Mutating a nanobody against a MerR family regulator

The starting design was a 120-residue nanobody (VHH) modelled against a MerR family transcriptional regulator from Hyphomicrobiales, possibly just one domain of that protein. All structures and effects here came from computer prediction and may not reflect real binding.

Target sequence: MRIGEVARRSGLSRDTIRFYERNGLIASGASQDSTNSYRVFEEEIFERLRMIDEAQKAGFTISELRFFLRQIERPVDQEFDMDEFLSRKIQEVEVNIERANRFLETLRATRDALAGKT

Starting nanobody: QVQLQESGGGLVQAGGSLRLSCAASGSISNIVARGWYRQAPGKQRELLASIFYFGSTRYADSVKDRFTISRDNAKNTVYLQINSLKPEDTAVYYCNSIDFGGRGSTEDYWGQGTQVTVSS

Numbering runs sequentially along each chain, without an antibody scheme. The nanobody sat with CDR2 against a helical patch of the target, and its framework reached the target's Glu47 and the loop from Arg74 to Asp77. In CDR2, Phe52, Tyr53 and Phe54 lay against hydrophobic side chains, while Ser56, Arg58 and Tyr59 made hydrogen bonds.

1. The first mutant combined F52L and F54L, and was predicted to bind far more loosely than the starting design. In CDR2, Phe52 had rested on the target's Ile72, and Phe54 on its Met51, Phe68, Leu69 and Ile72. The mutant could not be placed reliably. Leucine is hydrophobic but smaller than phenylalanine, so it may have covered too little of this patch.

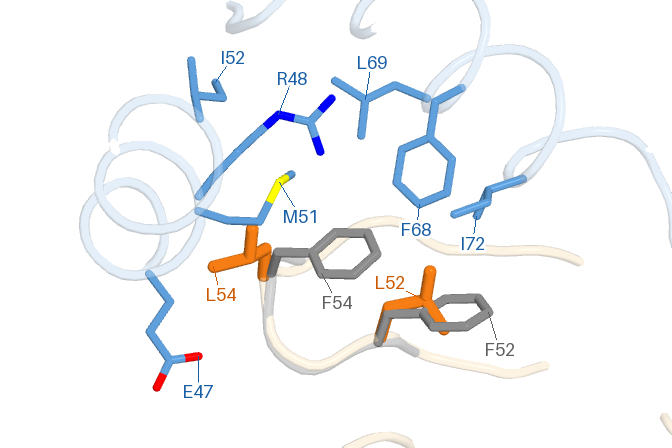
F52L and F54L laid onto the earlier pose near target Met51, Phe68 and Ile72, with old side chains gray, new ones orange and target residues blue. In every panel, a dashed line is a polar contact in that particular model; the text follows the consensus of the predictions, so the two can differ.

2. With F54D and S56P, predicted affinity worsened sharply. The binder's Ser56 had hydrogen-bonded to the target's Arg48 and Glu73, which proline's side chain cannot do, and Asp54 brought a charge to the hydrophobic patch. Either could explain why no dependable pose emerged.

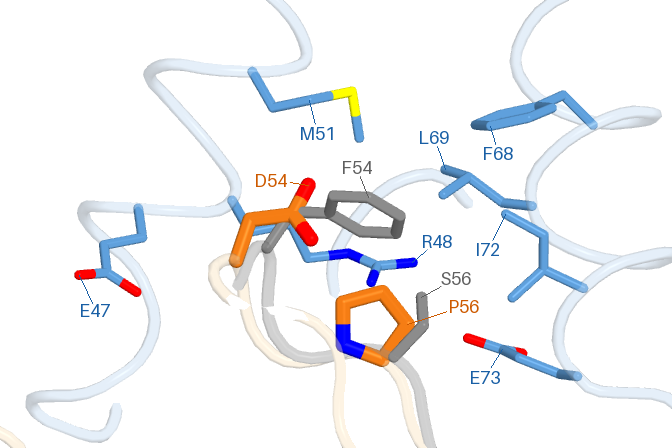
F54D and S56P overlaid on the earlier pose, with target Arg48, Met51, Phe68 and Glu73.

3. Per the model, S56D probably impaired recognition of the target severely. Serine's hydroxyl can both donate and accept hydrogen bonds, which suits a spot between the target's Arg48 and Glu73. Aspartate might pair with the arginine but would likely repel the glutamate, and the mutant's placement became uncertain.

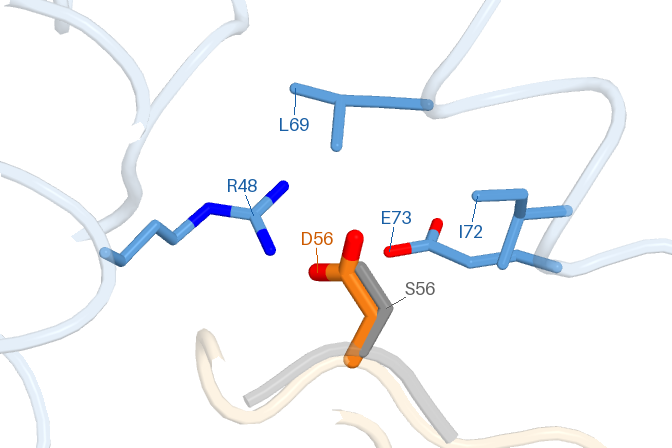
S56D overlaid on the earlier pose, with target Arg48 and Glu73.

4. With F54H and S56I, binding was likely to be far poorer. Histidine offered the hydrophobic patch a smaller, more polar ring, and isoleucine removed the hydroxyl that had engaged the target's Arg48 and Glu73. No clear binding mode remained, and the two effects could not be separated.

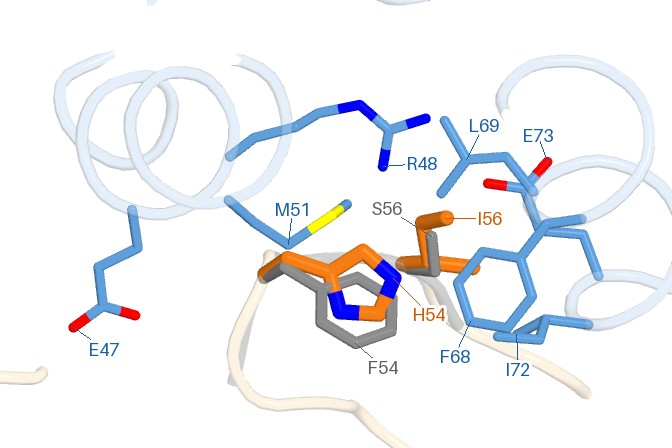
F54H and S56I overlaid on the earlier pose, with target Arg48, Met51, Phe68 and Glu73.

5. For Y53R with S56E, the computed verdict was major impairment. The binder's Tyr53 had leaned on the target's Met51, and the mutant had no trustworthy pose. Losing that ring may have mattered, as may putting another acid beside the target's Glu73.

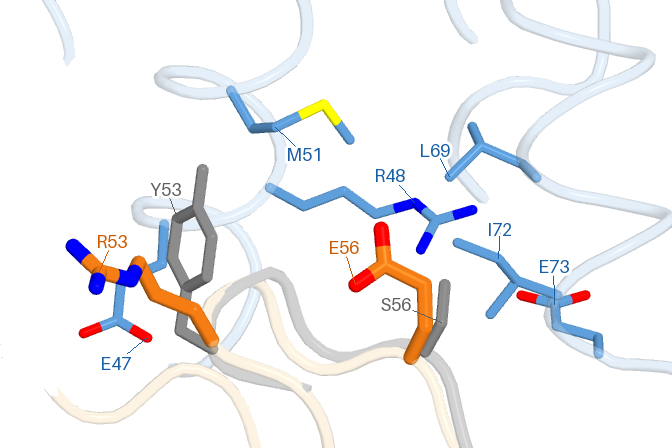
Y53R and S56E overlaid on the earlier pose, with target Arg48, Met51 and Glu73.

6. It seemed that F54D with T57N left predicted affinity lower, and the starting design stayed the running best. The binder's Thr57 had only grazed the target's Glu73, so swapping Phe54's broad hydrophobic contact for a charge was the likelier reason the pose became unreliable.

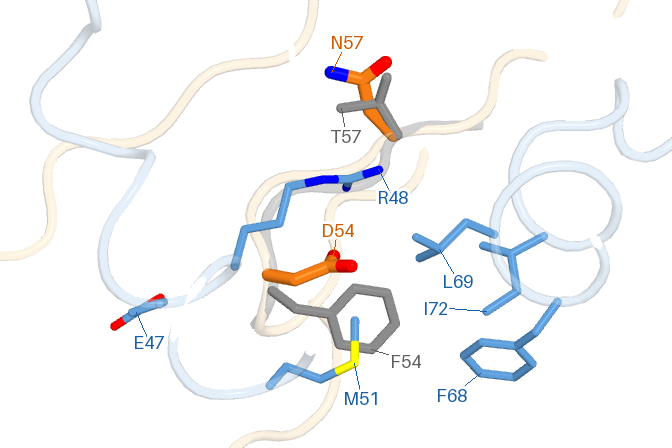
F54D and T57N overlaid on the earlier pose, with target Arg48, Met51, Phe68 and Ile72.

7. The mutant carrying S105R was predicted to bind more tightly than the running best and took its place. Neither serine nor arginine at this CDR3 position touched the target consistently. Elsewhere, the binder's Asp61 drew away from the like-charged Asp77 of the target, and its Arg58 lost a hydrogen bond to the backbone of target Arg74. These shifts did not clearly explain the gain.

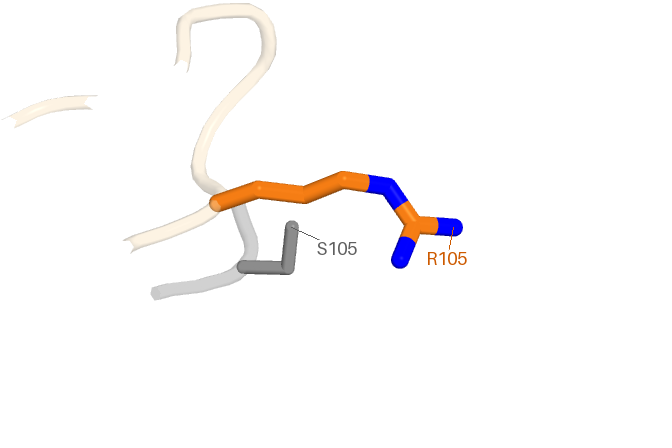
S105R, with no target residue close enough to be drawn.

8. With F52Y and S56N added to the S105R design, modelled affinity worsened greatly. Tyrosine added a hydroxyl to the ring that had met the target's Ile72. Asparagine can hydrogen-bond, but may have been too large for serine's spot by the target's Arg48 and Glu73. The pose was too uncertain to tell.

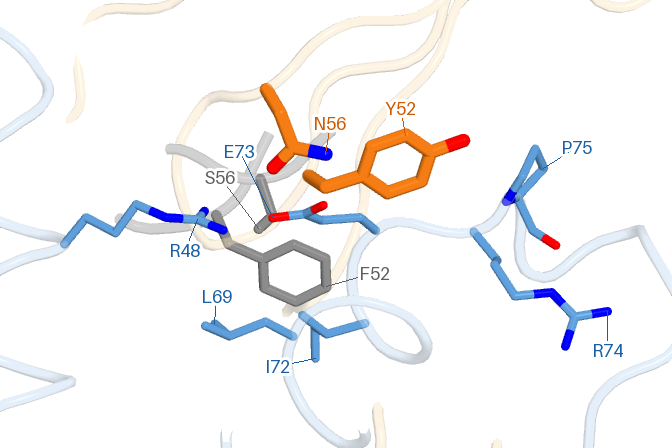
F52Y and S56N, with target Arg48, Ile72 and Glu73.

9. Per the model, Y53R with R58H probably damaged recognition badly. The binder's Tyr53 had lain against target Met51, and its Arg58 against target Ile72. Histidine lacks arginine's reach, and position 53 again lost its ring, but without a credible pose neither could be singled out.

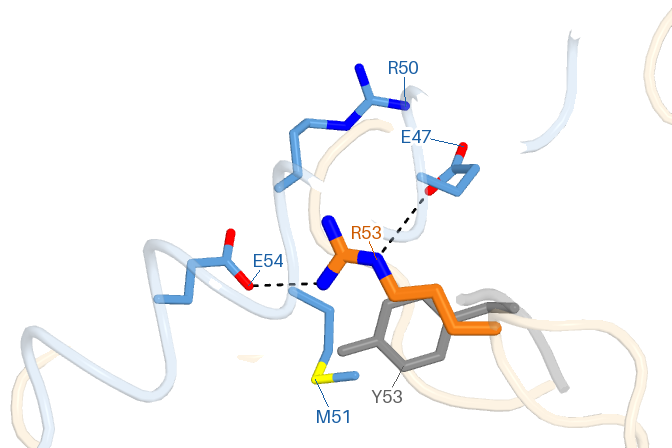
Y53R, with target Glu47, Arg50, Met51 and Glu54.

10. With Y53W and R58K, binding was expected to be much poorer. Tryptophan enlarged the ring that had touched the target's Met51. Lysine kept the charge at position 58 but dropped the flat guanidinium group, perhaps altering the contact with target Ile72. No convincing complex resulted.

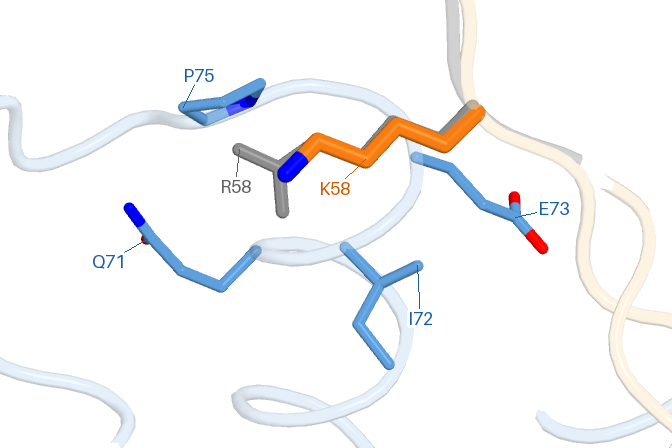
R58K, with target Gln71, Ile72, Glu73 and Pro75.

11. For Y53W with T57R, the computed verdict was improvement, and both mutations joined S105R in the running best. Trp53 spread across the target's Glu47, Arg50 and Met51, where tyrosine had met only Met51. Thr57 had merely brushed target Ile72 and Glu73, whereas Arg57 formed a salt bridge with target Glu44. The framework's Arg71 and Asn73 also regained their original salt bridge and hydrogen bond to target Glu47. Either mutation could have helped. Since Trp53 was accommodated here, R58K became the likelier culprit in mutant 10.

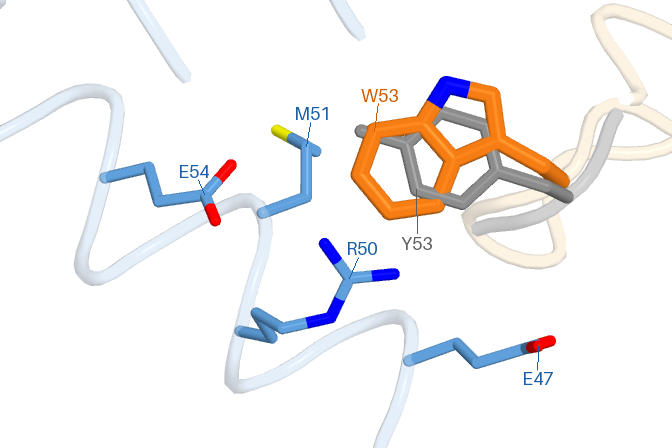
Y53W, with target Glu47, Arg50, Met51 and Glu54.

12. It seemed that F52Y with S56V left predicted affinity far below that of the new running best. Valine is small but cannot replace serine's hydrogen bonds to the target's Arg48 and Glu73. Tyr52 again brought a hydroxyl toward target Ile72, so either change might have unsettled the pose.

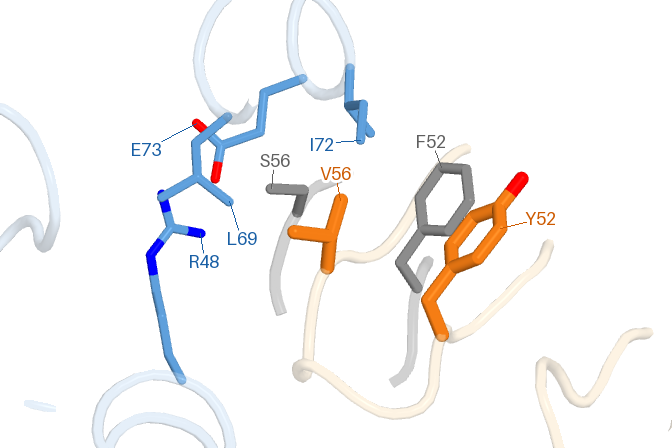
F52Y and S56V, with target Arg48, Ile72 and Glu73.

13. S56D was evaluated again, now on the running best, and gave a far looser binder in the prediction. Ser56 had still been bonded to the target's Arg48 and Glu73, and with aspartate no reliable pose was found. Two such results on different backgrounds suggested that an acid did not suit this spot.

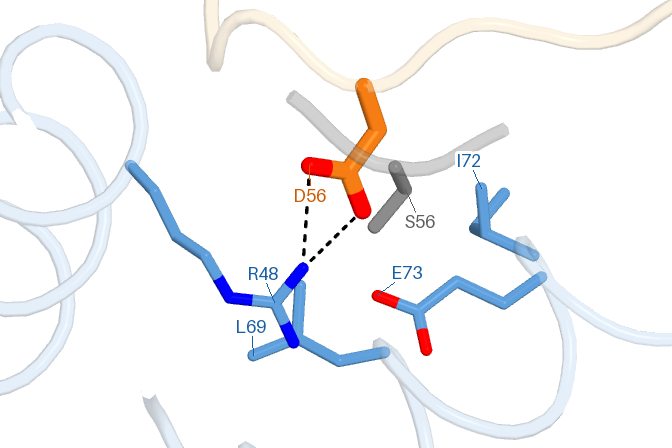
S56D, with target Arg48, Leu69, Ile72 and Glu73.

14. With F54L alone, computed affinity worsened steeply. The binder's Phe54 had contacted the target's Met51, Phe68, Leu69 and Ile72, while its backbone hydrogen-bonded to target Arg48. Leucine was enough to make the pose doubtful, which suggested that this position needed ring size or shape as well as hydrophobicity.

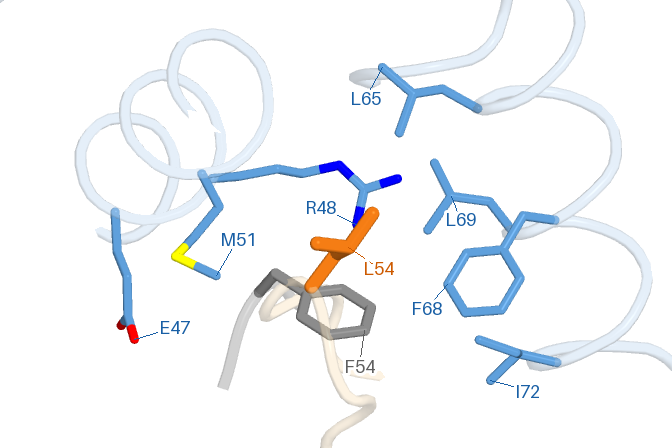
F54L, with target Arg48, Met51, Phe68, Leu69 and Ile72.

15. Per the model, I51Y with S56Y probably impaired recognition heavily. The binder's Ile51 had hardly reached target Glu44, and this position usually helps support the CDR2 loop. A tyrosine there might have distorted the loop, while Tyr56 may have crowded the target's Arg48 and Glu73. The mutant lacked a firm placement.

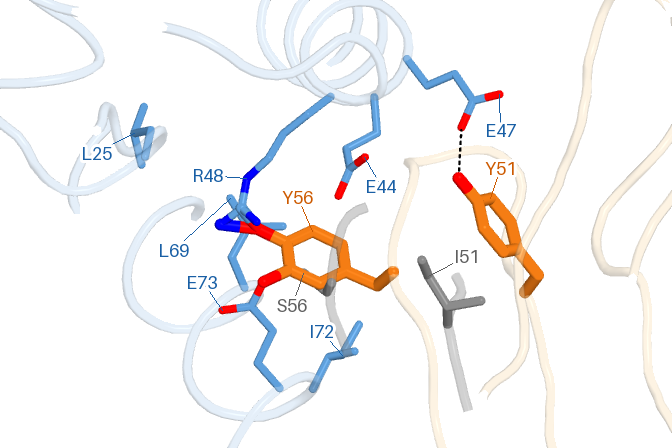
I51Y and S56Y, with target Glu44, Arg48 and Glu73.

16. With F52R, predicted binding was far poorer. The binder's Phe52 had touched only the target's Ile72, yet replacing it left no reliable pose. A flexible, charged side chain was presumably a poor substitute for a nonpolar ring against that isoleucine.

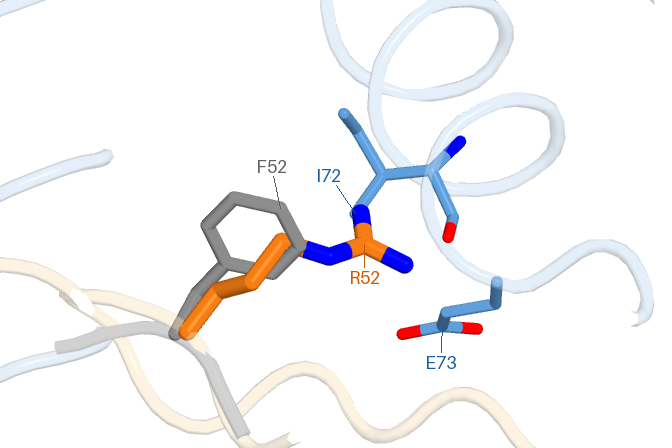
F52R overlaid on the earlier pose, with target Ile72 and Glu73.

17. For N30D with F54W, the computed verdict was improvement, and both mutations were kept. Position 30, in CDR1, had no lasting target contact before or after. Trp54 met the same target residues as Phe54 (Met51, Phe68, Leu69 and Ile72), though without the backbone hydrogen bond to target Arg48. The larger ring may have filled the patch better, but neither mutation was tested alone.

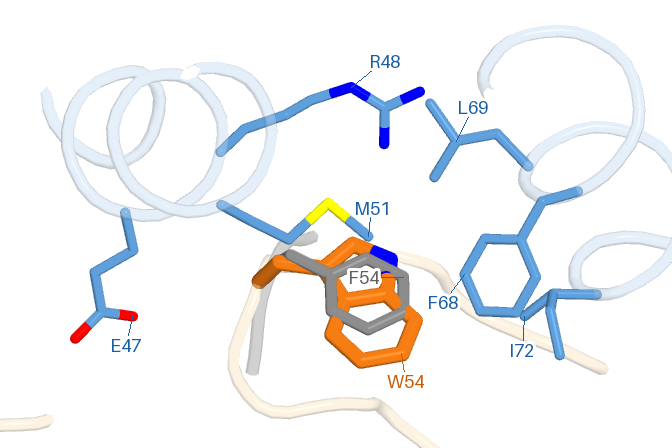
F54W, with target Met51, Phe68, Leu69 and Ile72.

Mutant 17 was the best overall, carrying N30D, Y53W, F54W, T57R and S105R. It was predicted to bind far better than the starting design, with a confidently modelled interface.

Final nanobody: QVQLQESGGGLVQAGGSLRLSCAASGSISDIVARGWYRQAPGKQRELLASIFWWGSRRYADSVKDRFTISRDNAKNTVYLQINSLKPEDTAVYYCNSIDFGGRGRTEDYWGQGTQVTVSS

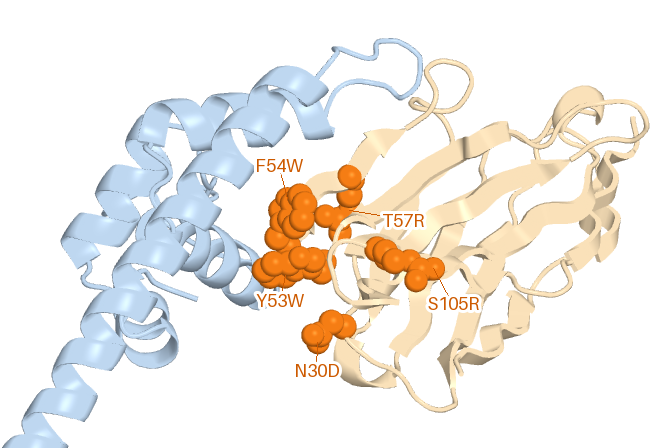
The final complex, with the target pale blue, the binder pale orange and side chains that differ from the start as orange spheres.

For this target, the predictions favored an interface carried by CDR2, with large aromatics against the hydrophobic patch: Phe52 on target Ile72, Trp53 on Arg50 and Met51, and Trp54 on Met51, Phe68, Leu69 and Ile72. Beside them they favored the small hydroxyl of Ser56 between target Arg48 and Glu73, Arg57 paired with target Glu44, and Arg58 bonded to the backbone of target Ile72 and Arg74. The binder's Leu47 and Tyr59 held target Val76, and its Arg71 and Asn73 held target Glu47, although none of those four was mutated. Arg105 helped without an evident contact.

The clearest things to avoid, going by single mutations in the model, were arginine at binder position 52, leucine at 54 and aspartate at 56. Every other mutant that replaced Phe52, Ser56 or Arg58, or put a smaller or charged residue at 53 or 54, also fared worse, though always with a second mutation present.